# Antibody variants against a CHCC-type zinc finger protein

The starting design was an antibody Fv modelled against a zinc finger CHCC-type domain-containing protein from Hyphomicrobiales. All structures and binding changes were predicted by computer, not measured in the lab.

Target: MDNRINHFQNDKGYNIIKIGVKKFMCAGASPPMDHPHIFINMGDENEKRCPYCSTIYCFDSSLGQEETSPKGCLLLI

Starting design: VH: EVQLVQSGAEVKKPGSSVKVSCKASGYTFRRSVISWVRQAPGQGLEWMGVIIVIIDDTNYAQKFQGRVTITADESTSTAYMELSSLRSEDTAVYYCARSGESSAFILHYWGQGTLVTVSS VL: NFMLTQPHSVSESPGKTVTISCTRSSGSIRIIDVQWYQQRPGSAPTTVIYEDNKRPSGVPDRFSGSIDSSSNSASLTISGLKTEDEADYYCQSADIGTIEYVFGGGTKLTVL

Predicted complex (target, then binder):
Amino acid sequence: MDNRINHFQNDKGYNIIKIGVKKFMCAGASPPMDHPHIFINMGDENEKRCPYCSTIYCFDSSLGQEETSPKGCLLLI
Amino acid sequence: EVQLVQSGAEVKKPGSSVKVSCKASGYTFRRSVISWVRQAPGQGLEWMGVIIVIIDDTNYAQKFQGRVTITADESTSTAYMELSSLRSEDTAVYYCARSGESSAFILHYWGQGTLVTVSS
Amino acid sequence: NFMLTQPHSVSESPGKTVTISCTRSSGSIRIIDVQWYQQRPGSAPTTVIYEDNKRPSGVPDRFSGSIDSSSNSASLTISGLKTEDEADYYCQSADIGTIEYVFGGGTKLTVL
């Protein structure tokens, strides 16, 4: 398991993606709907909106660090 | 093509302030993440701070906290860095740099640099 | 915070290979991407490696980047050295805890 910070991607345009981490990078969508990958830290909150793509990320402690709900939103590599 | 054109060289006295501009050409300025990096003569690169233009959010290196202000003007596609209470040690070339569409932490595009000389 | 430590200088002959190291003092080198910048005298830096090992368009494939988890370091390797490669080289990463960009101290490459 690499300790690289997780990057999440929203190619399907979901309003909300649940994730198992509070510190991560939002990559947006594949080109041409991409944006600069930015670091997001939820802090003591359980959700945060990406300022570029408006995706709301919600922390769900039942998810593993590479899991998303809906599935398939982890950007590999 | 992304270009960053900075304002011209300045000579300043200790205790004054300097404001360097960085005009980005073309589209996507609102989506920009822009950093300011300085380099004293014969020295290495030193990061000063960053602005995320879309939300007007800034973060500064601890060394410059309280002396640096980074702003952006979307109407002119221009970022600014203002450094106050100048000292001779602030003599440096000041660069603006913009991230690409990969990671905001990557400085893909660099301005030509602005020499600021602080002398008594 | 952490530091990125580079050798102050390296030198090598044209046609040979040089490797410049960049060691992270705390936290894993793998936590976020490492970049490498080239700066020729009197010029602004330019990116030669991003995301650990990727080259921007126009950067020759004799420039390569790598990560070594065991030494907690990144490396820039330049093969087939040319006199035009003589420059200062900086590695760069980020402190994701404080959201700060971190540069190495820089390495002067001399091609003799």

Numbering ran sequentially along each chain. CDR-H3 made backbone hydrogen bonds with target H37 and set heavy-chain F105 against target M25 and F39. The other heavy-chain loops covered target D34, P36, P51 and Y52, while the light chain met target D2, R4, I5 and F39.

## 1. Heavy-chain S103->G

Under S103->G, predicted affinity fell sharply from the start. This CDR-H3 serine had only grazed target M25 and H37, yet the variant could not be placed reliably. Glycine may have made the loop too flexible.

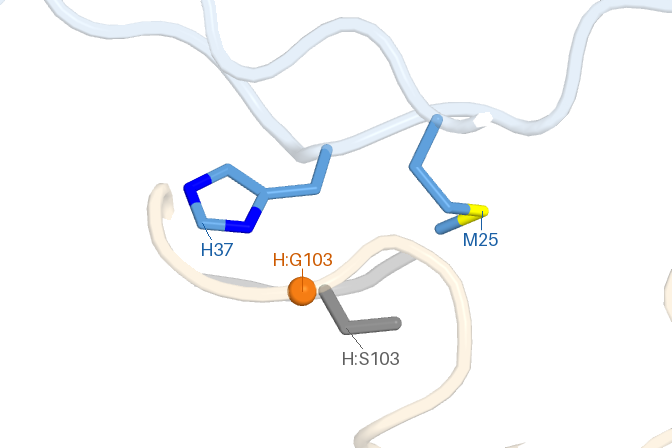
Heavy-chain S103->G laid onto the earlier pose, with the old side chain gray, the new orange, and target M25 and H37 blue. Only one of the repeated predictions is pictured each time, with dashes for its possible hydrogen bonds; a bond that most other predictions lack is treated as absent in the text.

## 2. Heavy-chain R31->W

Swapped into the starting design, R31->W severely impaired predicted binding. The CDR-H1 arginine had hydrogen-bonded to the backbone of target D34 and rested against target Y52. No dependable pose emerged for the tryptophan variant, leaving the cause uncertain.

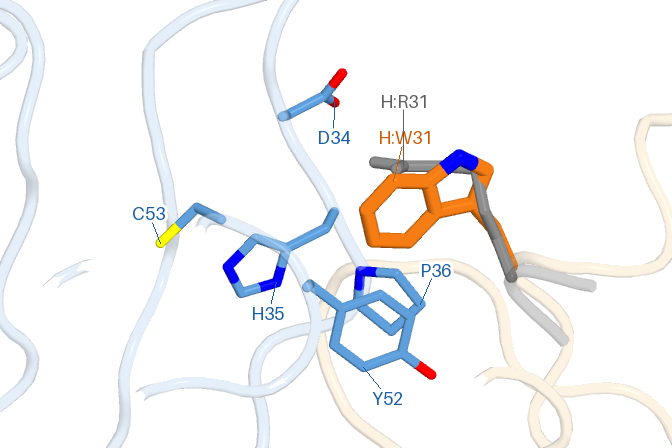
Heavy-chain R31->W laid onto the earlier pose, near target D34 and Y52.

## 3. Heavy-chain G100->S

The G100->S variant was predicted to bind less tightly than the start. Glycine had brushed target P36, and the variant's placement was uncertain. CDR-H3 may need a backbone shape here that glycine adopts more easily.

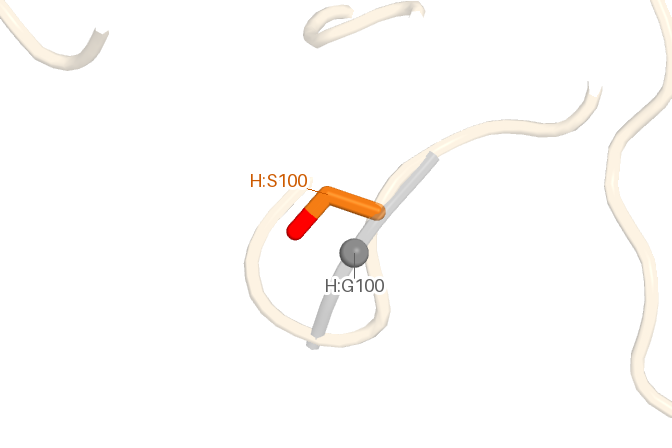
Heavy-chain G100->S, with no target residue near enough to draw.

## 4. Light-chain G97->D

The predicted affinity of the G97->D variant came out ahead, making it the best design so far. The CDR-L3 glycine had made no consistent contact, whereas aspartate formed a salt bridge with target K23, the likely source of the gain. Light-chain I31 also settled against target R4.

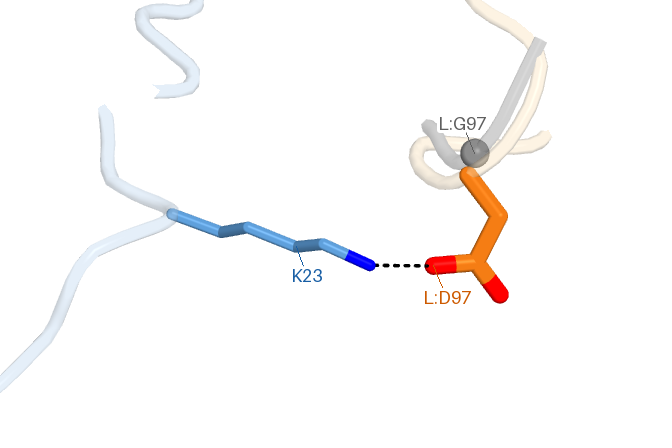
Light-chain G97->D beside target K23.

## 5. Heavy-chain I52->F

With I52->F, the modelled complex seemed more loosely bound than the step 4 design. This CDR-H2 position traded contact with target Y52 for target I38, and light-chain I31 lost its packing against target R4. The larger ring apparently did not repay those losses.

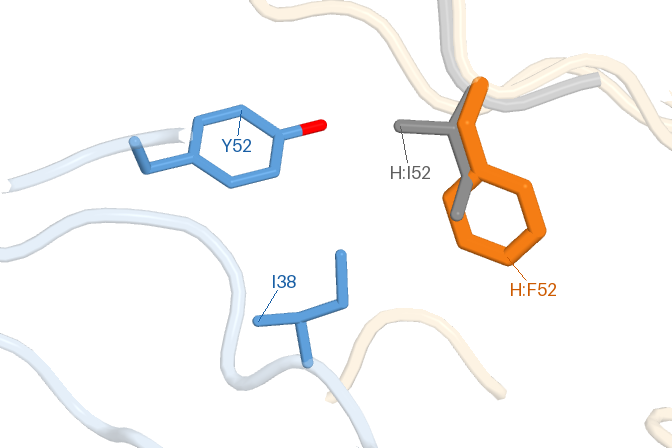
Heavy-chain I52->F with target I38 and Y52.

## 6. Heavy-chain V33->L

Under V33->L, predicted affinity held steady, and valine stayed. In CDR-H1, leucine pressed against target P36, I38 and Y52, where valine had only skimmed P36 and Y52. Heavy-chain R31 lost its hydrogen bond to the target D34 backbone, perhaps cancelling the benefit.

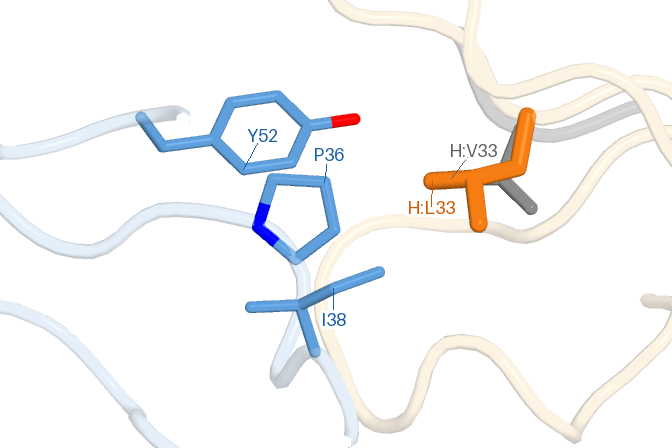
Heavy-chain V33->L with target P36, I38 and Y52.

## 7. Heavy-chain E101->N

Swapped into the best design so far, E101->N boosted predicted binding and was carried forward. The CDR-H3 glutamate had lain loosely along target residues D34 to H37. Asparagine hydrogen-bonded to D34, leaned on P36 and took over a backbone pairing with H37 from heavy-chain S102. Exchanging a negative charge for a hydrogen-bond donor beside an aspartate probably outweighed the packing that light-chain I31 lost against target R4 and I5.

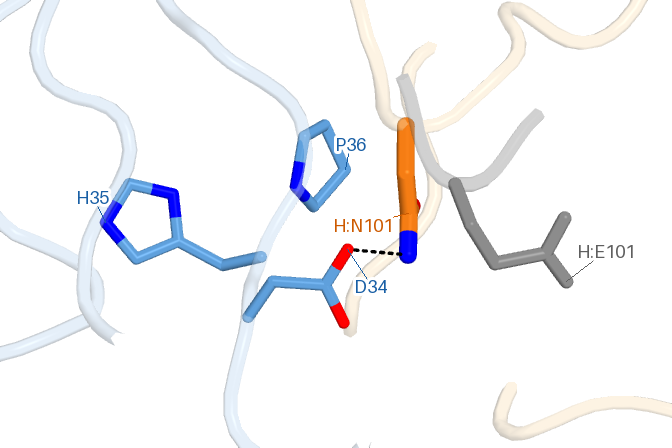
Heavy-chain E101->N with target D34, H35 and P36.

## 8. Heavy-chain R31->W

The R31->W variant was predicted to bind about as tightly as the step 7 design and was not kept. Tryptophan gave up the bond to target D34, retained the Y52 contacts and lay against target H35 and P36. The contrast with step 2 suggested that the two replacements adopted since then had made the interface more tolerant.

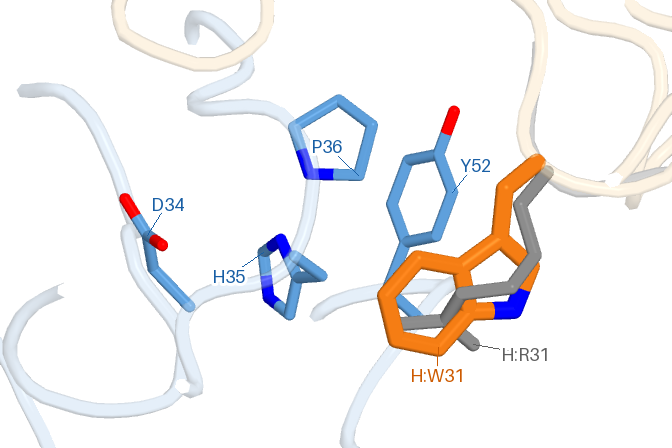
Heavy-chain R31->W with target D34, H35, P36 and Y52.

## 9. Heavy-chain N101->L

The predicted affinity of the N101->L variant came out far behind the best design so far. No reliable pose was found. Leucine resembles asparagine in size but cannot make its side-chain hydrogen bond to target D34, suggesting that polarity mattered here.

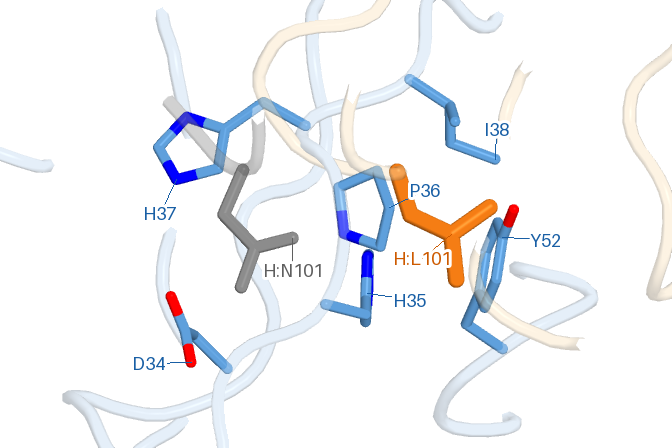
Heavy-chain N101->L laid onto the earlier pose, near target D34, P36 and H37.

## 10. Light-chain I31->D

With I31->D, the modelled complex seemed much more loosely bound. The CDR-L1 isoleucine had paired backbone to backbone with target I5, but aspartate hardly reached target R4 or I5. Light-chain R30 also came near the like charge of target R4. A carboxylate beside hydrophobic I5 may have unseated the loop.

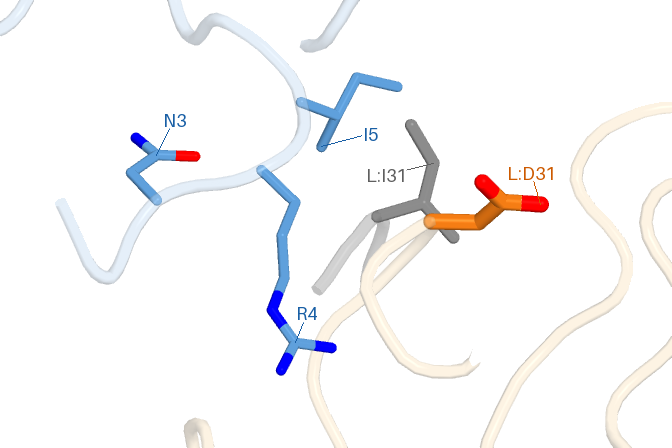
Light-chain I31->D with target N3, R4 and I5.

## 11. Heavy-chain S103->L

Under S103->L, predicted affinity went down. Leucine turned serine's light contact into packing against target H7, M25 and H37, but heavy-chain N101 lost its hold on target D34, P36 and H37. Together with step 1, this suggested that the loop needed a small side chain here.

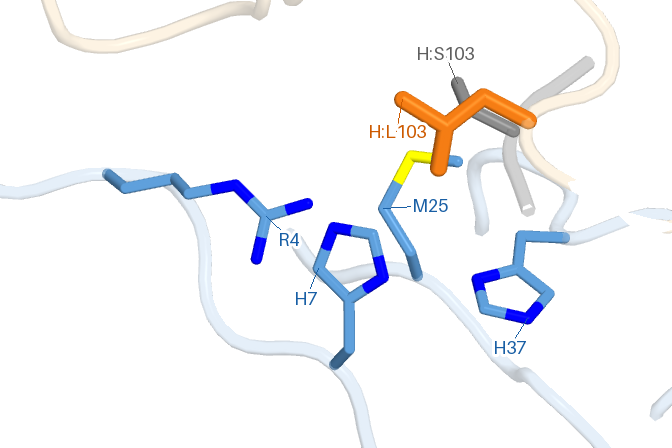
Heavy-chain S103->L with target H7, M25 and H37.

## 12. Light-chain I99->F

Swapped into the best design so far, I99->F impaired predicted binding. Both side chains reached from CDR-L3 to target F39, although light-chain I32 lost its packing against target I5. The contacts did not clearly explain the decline.

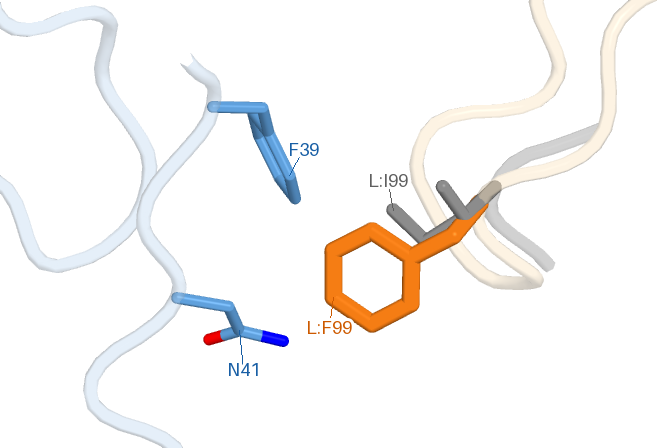
Light-chain I99->F with target F39 and N41.

## 13. Heavy-chain A104->M

The A104->M variant was predicted to bind far more tightly and became the best design so far. Methionine kept alanine's backbone bond to target H37 and its contact with I38, and extended to target F39. Heavy-chain I52 also met target I38, while light-chain I32 left target I5. The long, flexible side chain probably covered this hydrophobic strand more fully.

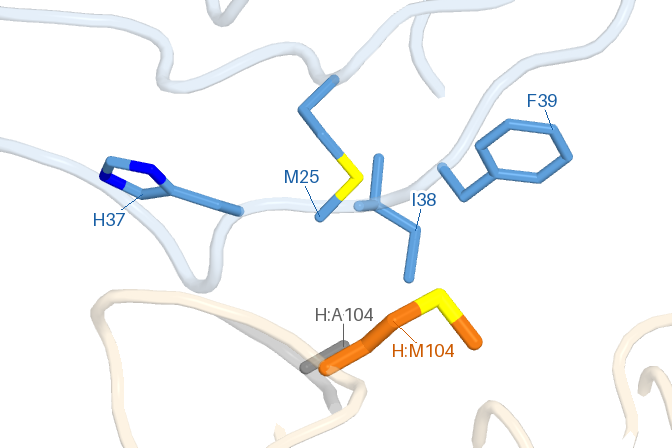
Heavy-chain A104->M with target H37, I38 and F39.

## 14. Light-chain R30->A

The predicted affinity of the R30->A variant came out even with the step 13 design, so arginine stayed. In CDR-L1 it had formed a salt bridge with target D2 while sitting near positive target R4. Alanine scarcely met either, perhaps shedding attraction and repulsion together.

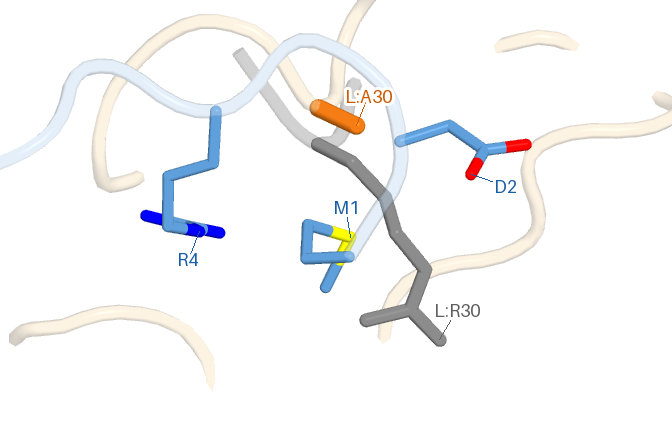
Light-chain R30->A with target D2 and R4.

## 15. Heavy-chain M104->G

With M104->G, the modelled complex seemed far more loosely bound. The backbone bond to target H37 survived, but packing against target I38 and F39 vanished, and new contacts from heavy-chain N101 and light-chain I96 did not compensate. This pointed again to the value of methionine's side chain.

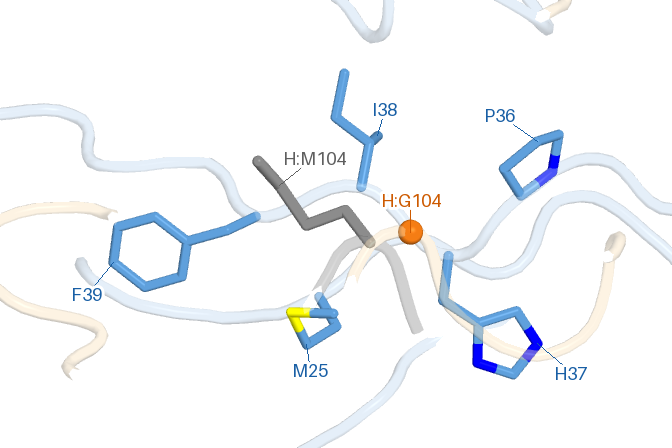
Heavy-chain M104->G with target H37, I38 and F39.

## 16. Light-chain R30->L

Under R30->L, predicted affinity held steady, and the replacement was not kept. Leucine only brushed target D2, N3 and R4. As with alanine, losing the salt bridge carried no apparent net cost.

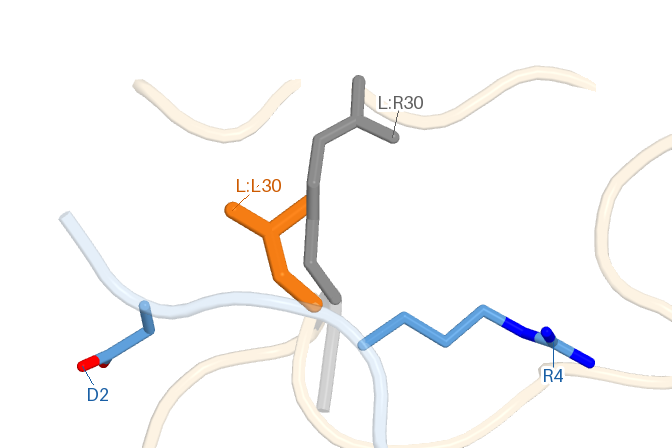
Light-chain R30->L with target D2 and R4.

## 17. Light-chain R30->W

Swapped into the best design so far, R30->W left predicted binding about the same and was not adopted. Tryptophan exchanged the target D2 salt bridge for packing and a backbone hydrogen bond with target R4. Light-chain I32 and I96 also gained contact with target I5, without evident benefit.

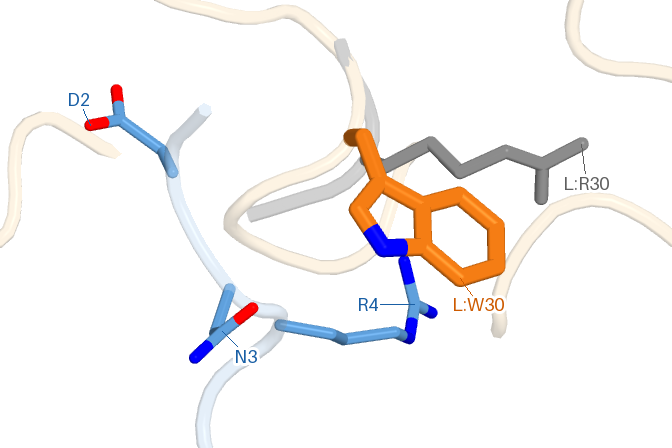
Light-chain R30->W with target D2, N3 and R4.

## The best design

The step 13 design was best overall, combining light-chain G97->D with heavy-chain E101->N/A104->M. It was predicted to bind far better than the start, and its interface was modelled with confidence.

Final design: VH: EVQLVQSGAEVKKPGSSVKVSCKASGYTFRRSVISWVRQAPGQGLEWMGVIIVIIDDTNYAQKFQGRVTITADESTSTAYMELSSLRSEDTAVYYCARSGNSSMFILHYWGQGTLVTVSS VL: NFMLTQPHSVSESPGKTVTISCTRSSGSIRIIDVQWYQQRPGSAPTTVIYEDNKRPSGVPDRFSGSIDSSSNSASLTISGLKTEDEADYYCQSADIDTIEYVFGGGTKLTVL

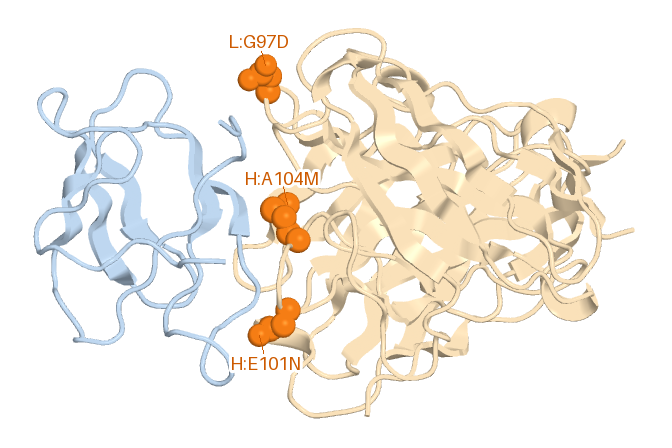
The final complex, with the target pale blue, the binder pale orange and side chains that differ from the start as orange spheres.

## What this target wants from a binder

The predictions favored a CDR-H3 paired with the backbone of target H37. Heavy-chain position 101 did best with a neutral hydrogen-bonding side chain facing target D34, and 104 with a long hydrophobic one over target I38 and F39. Heavy-chain F105 and light-chain I96 and I99 also gathered around F39. In the light chain, the favored design had an acid at 97 opposite target K23, D33 and D52 paired with target R4, and I31 bonded to the backbone of target I5.

The predictions disfavored glycine at heavy-chain 103 or 104, leucine at 101 or 103, and serine at 100. They also went against aspartate at light-chain 31 and phenylalanine at heavy-chain 52 or light-chain 99. Light-chain 30 tolerated small and large side chains alike, and extra packing brought no predicted gain at heavy-chain 33 or 103, where it came with the loss of a neighbor's hydrogen bonds.